# A nanobody against a Streptomyces secreted protein

Let's begin with a tryptophan, a broad aromatic side chain set in a loop at the site we want to cover. It belongs to our target, a secreted protein or lipoprotein from Streptomyces. Every structure and every effect on binding here is inferred by computation, not observed.

Here is the target: MLYRAYWQELERLYADVGVDTGELKEFAVGEALVSAQKDIKDMHGANQVITGKVLLGEPAVTKSEMKSKIPKVFLSTCLDVSKWKVTTADTGKPLSLPSTRLTKYIVEATVEKWPEGWRVIRDRPKGKAC

And here is our starting nanobody: EVQLVESGGGLVQPGGSLTLSCAASGFTFSIDFMAWYRQAPGKKRELVAGIFDSGGPRYMDSVKGRFTISRDNAKNSVYLQMNSLRAEDTAVYYCATAQGTLASLFFGERGFDLWGQGTLVTVSS

Here is the predicted structure of the unmutated complex.
Amino acid sequence: MLYRAYWQELERLYADVGVDTGELKEFAVGEALVSAQKDIKDMHGANQVITGKVLLGEPAVTKSEMKSKIPKVFLSTCLDVSKWKVTTADTGKPLSLPSTRLTKYIVEATVEKWPEGWRVIRDRPKGKAC
Amino acid sequence: EVQLVESGGGLVQPGGSLTLSCAASGFTFSIDFMAWYRQAPGKKRELVAGIFDSGGPRYMDSVKGRFTISRDNAKNSVYLQMNSLRAEDTAVYYCATAQGTLASLFFGERGFDLWGQGTLVTVSS
């Protein structure tokens, strides 16, 4: 499924300061692409990486607009990043993360059917624990 | 053109209260995360409180129980009710917005896209 593949690519890109984020265009466009590329560049520009696995719950379709010119599907799932660690890229030293952070929470995503395939256009954290 | 405009700062005595407001304008999309930061003279800017569009307020430890963040999505506004103010709360308070996943992971400590100009809060006897 595209949304799982999108997160697998993010997982890979976050972990390596030397990677080119251009391949995200295979998975995302619009708001999701711009936001993800910015986030990765901000982490890597600070000499930091994120390592660890992302666990996704089974995505639930909450709405679909399949008859429009660009078909859309709206998804809701539980994103679990509790295994994520932020480390300094050159030393591997772990950074403290806020104790109040959400590590397992609801995300809502929008995907669209483009001629080249499905793309994530929006990916929103909802601030709700799951 | 997107803008964040803070208001409500001022001079207040220890133990007093203030309400800060931040109005967001020019956005064409829902704002995922809104937050208040503060910066005291000679110190780094620090997160005070943040809130997602669906709720889920979060606070730094030193303000828990004294400050309340809230948000009105219809007005694209975020508020900070500050009670039991102390001298160490003296700072310029900034409104900020963020989108995406890193806002959740860092509780808004990074990844903010837009900042207001700030409003001064002075707590002095």

We number each chain sequentially, without an antibody scheme. The tryptophan is target W84, and the binder's CDR3 loop lies against it. CDR2 meets target P125 through G127, while CDR1 faces target R124. Each replacement is made on the best design so far and carried forward only if it improves on it.

## 1. D32->S

We start in CDR1 with D32->S, which is expected to leave affinity about the same. The salt bridge to target R124 goes, along with some CDR3 packing, but the binder gains hydrogen bonds to target R124, S35 and D39. These may offset the loss. We keep D32.

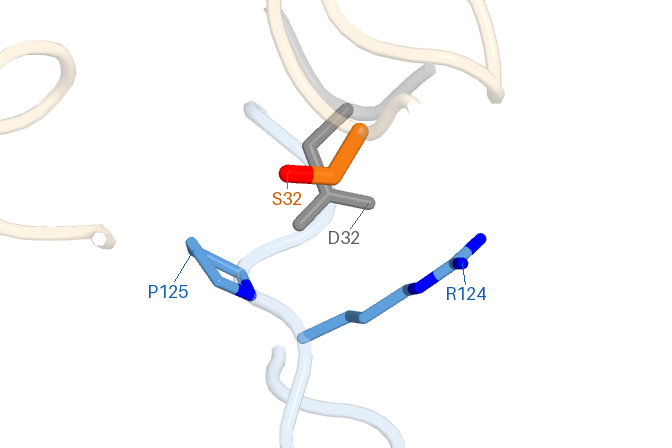
Binder D32->S, old side chain gray and new orange, with target R124 and P125 in blue. Each close-up shows one of several predicted models, with close polar atoms joined by dashes; some don't hold up in repeat predictions, and the text doesn't count them.

## 2. D53->L

In CDR2, D53->L is expected to hurt. Aspartate forms a salt bridge with target K126, and with leucine the binder cannot be placed reliably. A hydrocarbon side chain presumably leaves that lysine without a partner.

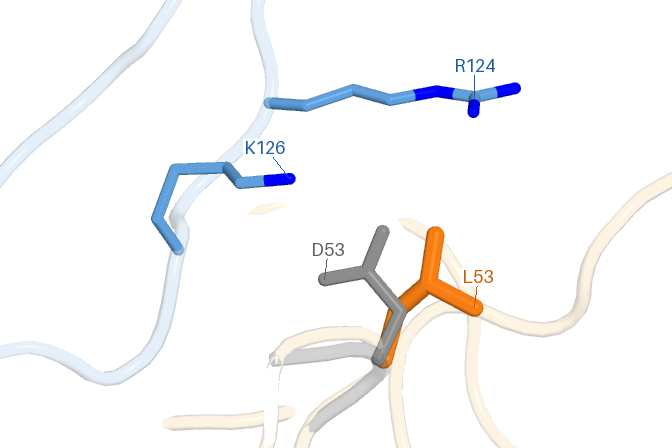
Binder D53->L beside target R124 and K126.

## 3. F52->R

Next door, F52->R is expected to reduce affinity. The phenylalanine rests against target L102, P125, K126 and G127, whereas the arginine design has no dependable pose. Losing the ring and bringing positive charge near a lysine could both contribute.

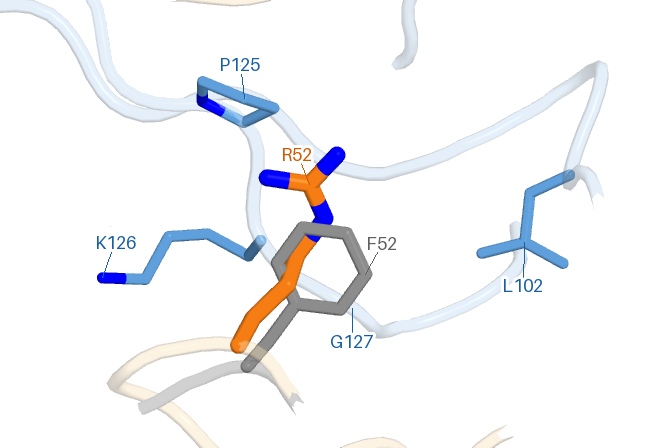
Binder F52->R with target L102, P125, K126 and G127.

## 4. S54->F

What about S54->F? It is expected to hurt. Serine sits against target K126 and hydrogen-bonds to its backbone. Phenylalanine has no hydroxyl and may be too large, though its placement is too uncertain to tell.

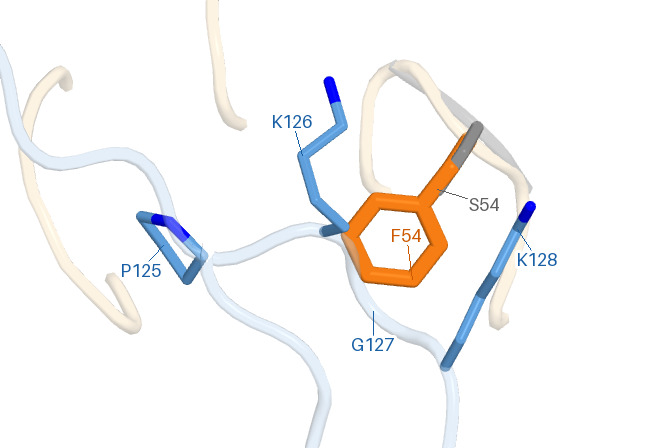
Binder S54->F, laid onto the earlier pose, with target P125 through K128.

## 5. G56->S

G56->S is expected to enhance affinity greatly. Glycine only grazes target G127, while serine settles against it and hydrogen-bonds to its backbone, plausibly securing CDR2. Farther off, binder S104 gains a hydrogen bond to target Y105, and binder F107 meets target R101. This becomes the best design so far.

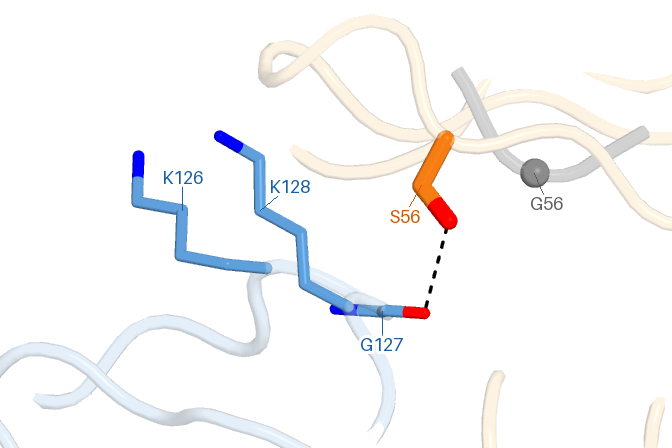
Binder G56->S beside target K126, G127 and K128.

## 6. S104->F

Moving to CDR3, we find that S104->F is expected to reduce affinity. Serine's hydrogen bond to target Y105 gives way to a ring lying on target P125. Apparently that packing does not repay the lost polar contact.

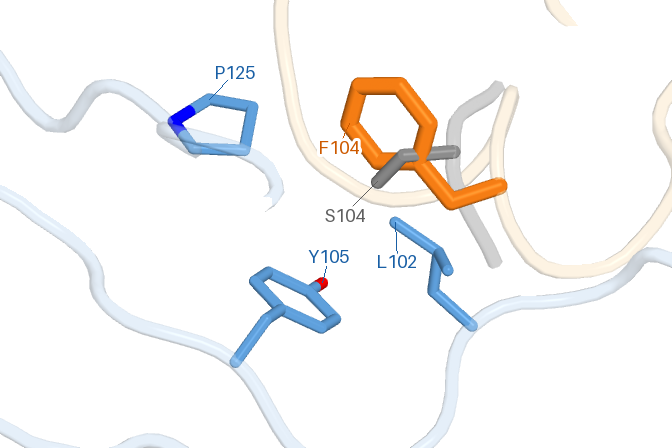
Binder S104->F with target L102, Y105 and P125.

## 7. F107->W

F107->W is expected to hurt. Phenylalanine lies along target T100, R101 and L102, but tryptophan merely brushes target P98. The larger ring probably cannot occupy the same spot, so more side chain buys less contact.

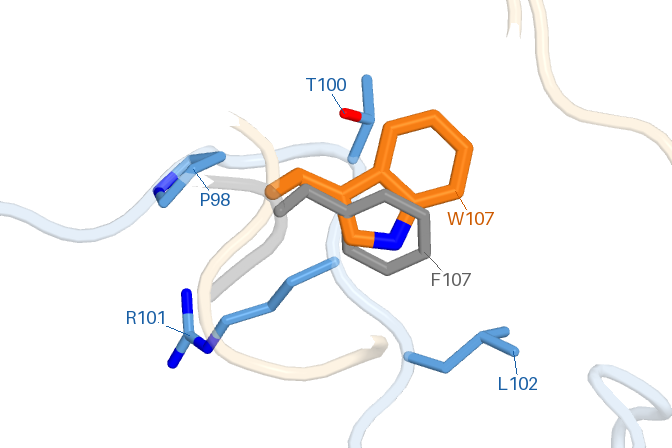
Binder F107->W with target P98, T100, R101 and L102.

## 8. D32->S

With binder S56 in place, D32->S is again expected to make little difference. Serine gives up the contacts with target R124 and P125, salt bridge included, while the binder's backbone gains hydrogen bonds to target R124, S35 and D39. It looks like another even trade, and D32 stays.

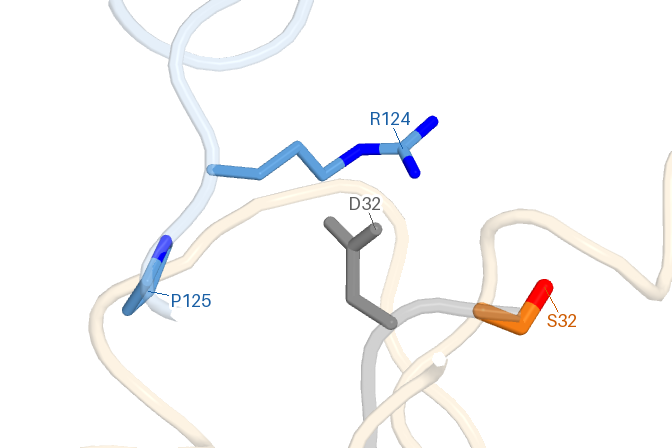
Binder D32->S beside target R124 and P125.

## 9. F52->M

F52->M is expected to reduce affinity sharply. The ring spanning target L102 and P125 through G127 is gone, and no trustworthy pose emerges. Since both neutral methionine and charged arginine fare poorly, the flat, rigid shape seems to be what matters.

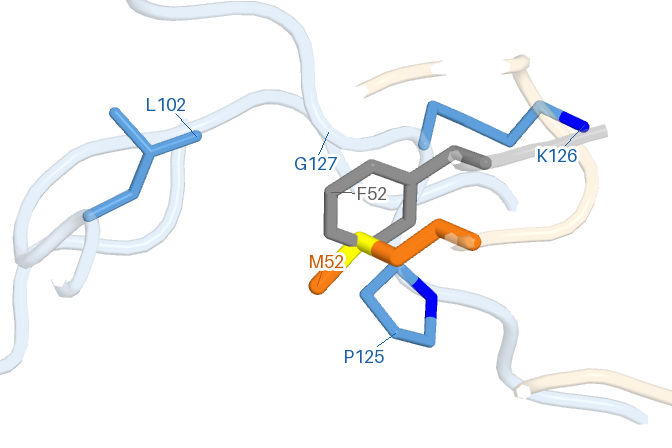
Binder F52->M with target L102, P125, K126 and G127.

## 10. D53->N

Now take D53->N, which is expected to hurt badly. Asparagine still reaches target K126, but with a hydrogen bond in place of the salt bridge. Size hardly changes, so this and the leucine design both point to the negative charge.

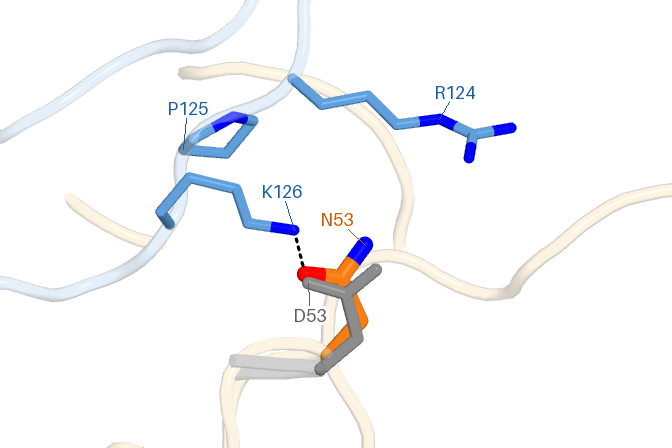
Binder D53->N beside target R124, P125 and K126.

## 11. F106->P

For F106->P, we expect reduced affinity. Phenylalanine covers the hydrophobic target residues M43 and V86, while proline scarcely reaches target P98. Binder F107 also loses target R101. Proline is probably too small for this patch and may bend the loop.

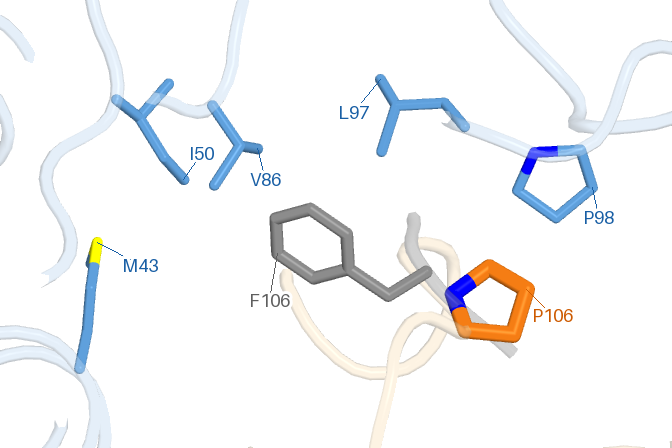
Binder F106->P with target M43, I50, V86, L97 and P98.

## 12. D32->P

Back in CDR1, D32->P is expected to help. Proline loses the salt bridge but stays against target R124. The backbones of binder S30, Q99 and T101 gain hydrogen bonds to target R124, S35 and D39, respectively, though some contacts elsewhere lapse. Serine brings similar bonds without a benefit, so proline's advantage may lie in its retained packing or its stiffer backbone. We carry P32 forward with S56.

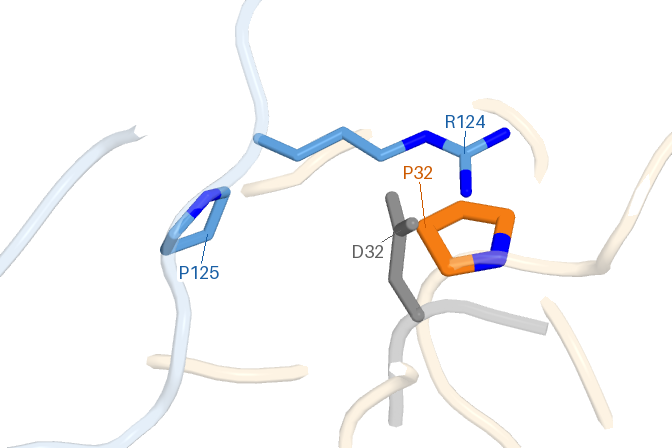
Binder D32->P beside target R124 and P125.

## 13. R58->G

R58->G is expected to reduce affinity greatly. In the best design so far, arginine only skims target L102, and glycine does no more at target T100. Yet the whole binder shifts, and its S30 loses the hydrogen bond to target R124. The local contacts don't explain so large an effect.

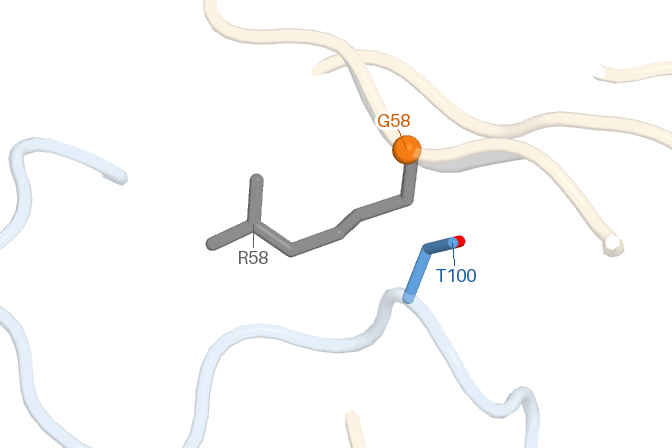
Binder R58->G near target T100, with the old binder laid onto the new pose.

## 14. T101->H

From T101->H we expect no real change. Histidine keeps the backbone hydrogen bond to target D39, reaches target W7 and hydrogen-bonds to target Y105 and D123. However, threonine's side-chain bond to D39 disappears, as does binder Q99's bond to target S35. Gains and losses may cancel, and we keep T101.

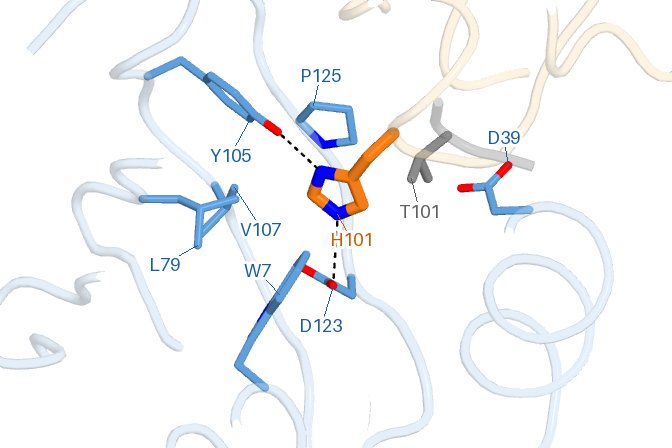
Binder T101->H among target W7, D39, Y105, D123 and P125.

## 15. G100->E

G100->E is expected to hurt severely. Glycine makes only glancing contact with target S35, K38 and D39. Glutamate presses against S35 and D39, putting two negative charges close together. Repulsion is the likely cost.

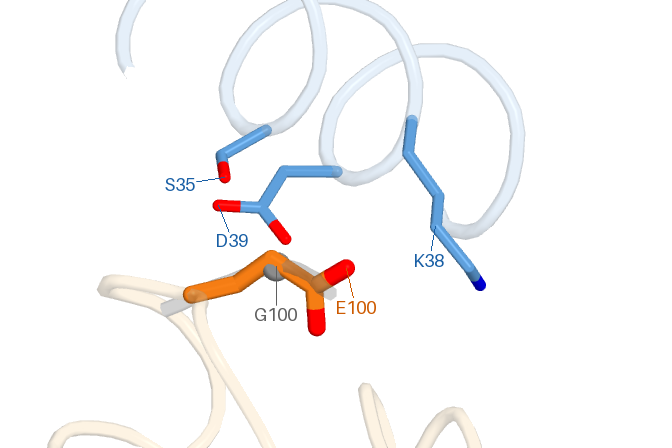
Binder G100->E facing target S35, K38 and D39.

## 16. S54->T

With S54->T, a large drop in affinity is expected. Threonine keeps the hydrogen bond to the target K126 backbone and also touches target K128. Binder S56 switches its bond from target K126 to G127, and binder F106 loses target L97. None of this clearly explains the drop, although crowding would fit both threonine and phenylalanine.

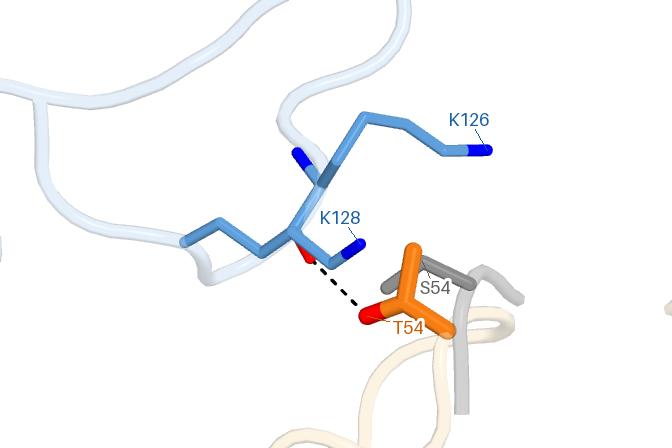
Binder S54->T beside target K126 and K128.

## 17. L105->I

L105->I is expected to enhance affinity. Isoleucine keeps the contact with target Y105, adds target P125 and makes a backbone-to-backbone hydrogen bond with target L102. The binder's own L102 gains target M43 and I50, and binder F52 regains target L102. Branching nearer the backbone may seat the loop better. This is now the best design so far.

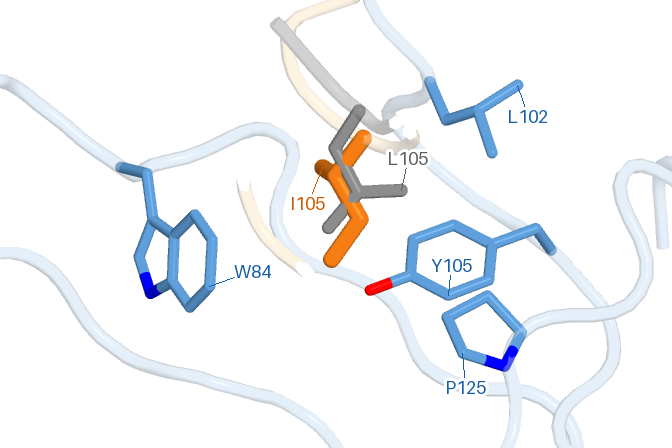
Binder L105->I with target W84, L102, Y105 and P125.

## 18. G108->R

G108->R is expected to neither help nor hurt. Glycine hardly meets target P98, while arginine hydrogen-bonds to target Q48. But binder R110 loses its own bond to Q48, and binder F106 and F107 lose contacts with target R101 and T100, respectively. One arginine seems simply to take over from another, and G108 stays.

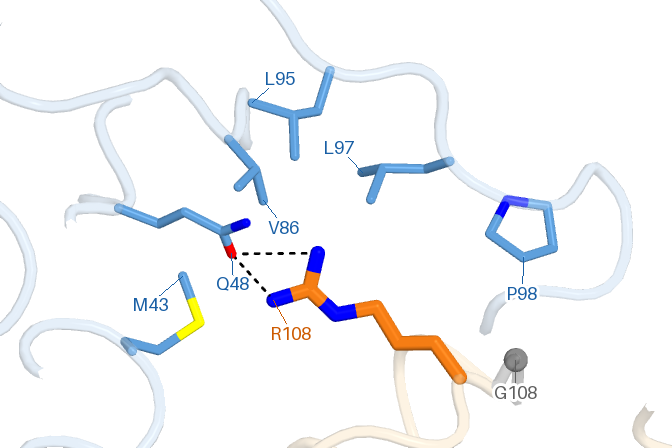
Binder G108->R with target M43, Q48, V86, L95, L97 and P98.

## What this target wants

The best design overall is design 17, which carries G56->S, D32->P and L105->I and is predicted to bind far better than the start.

Here is its sequence: EVQLVESGGGLVQPGGSLTLSCAASGFTFSIPFMAWYRQAPGKKRELVAGIFDSGSPRYMDSVKGRFTISRDNAKNSVYLQMNSLRAEDTAVYYCATAQGTLASIFFGERGFDLWGQGTLVTVSS

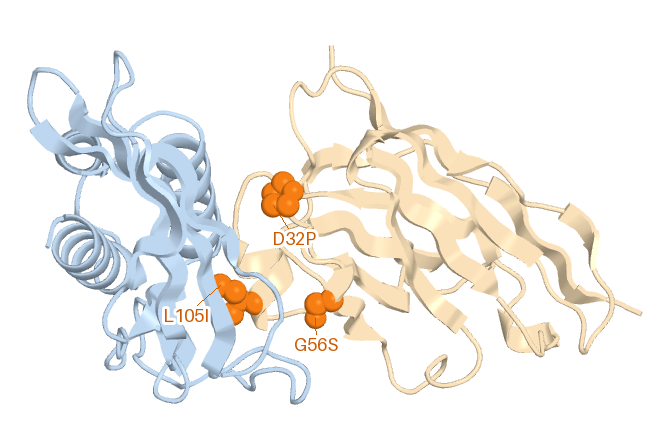
The whole final complex, target pale blue and binder pale orange, with side chains that differ from the start as orange spheres.

So what do the predictions favor? Along target P125 through G127, they favor a closely fitted CDR2: an aromatic ring at binder position 52, a negative charge at 53 for target K126, and small serines at 54 and 56 to hydrogen-bond with the target backbone. They also favor keeping binder R58, for less clear reasons. In CDR1, proline at 32 against target R124 does better than a salt bridge from that position.

In CDR3, they favor hydrophobic side chains: isoleucine at 105 against target Y105 and P125, phenylalanine at 106 on the patch around target W84, and phenylalanine at 107 beside target T100. Binder positions 100 and 104 do better as glycine and serine.

The predictions argue against putting an acid next to target D39, neutralizing binder D53, removing the rings at binder 52 and 106, or adding bulk at binder 54, 104 and 107. And they give us no reason to value a new contact until we see what it displaces.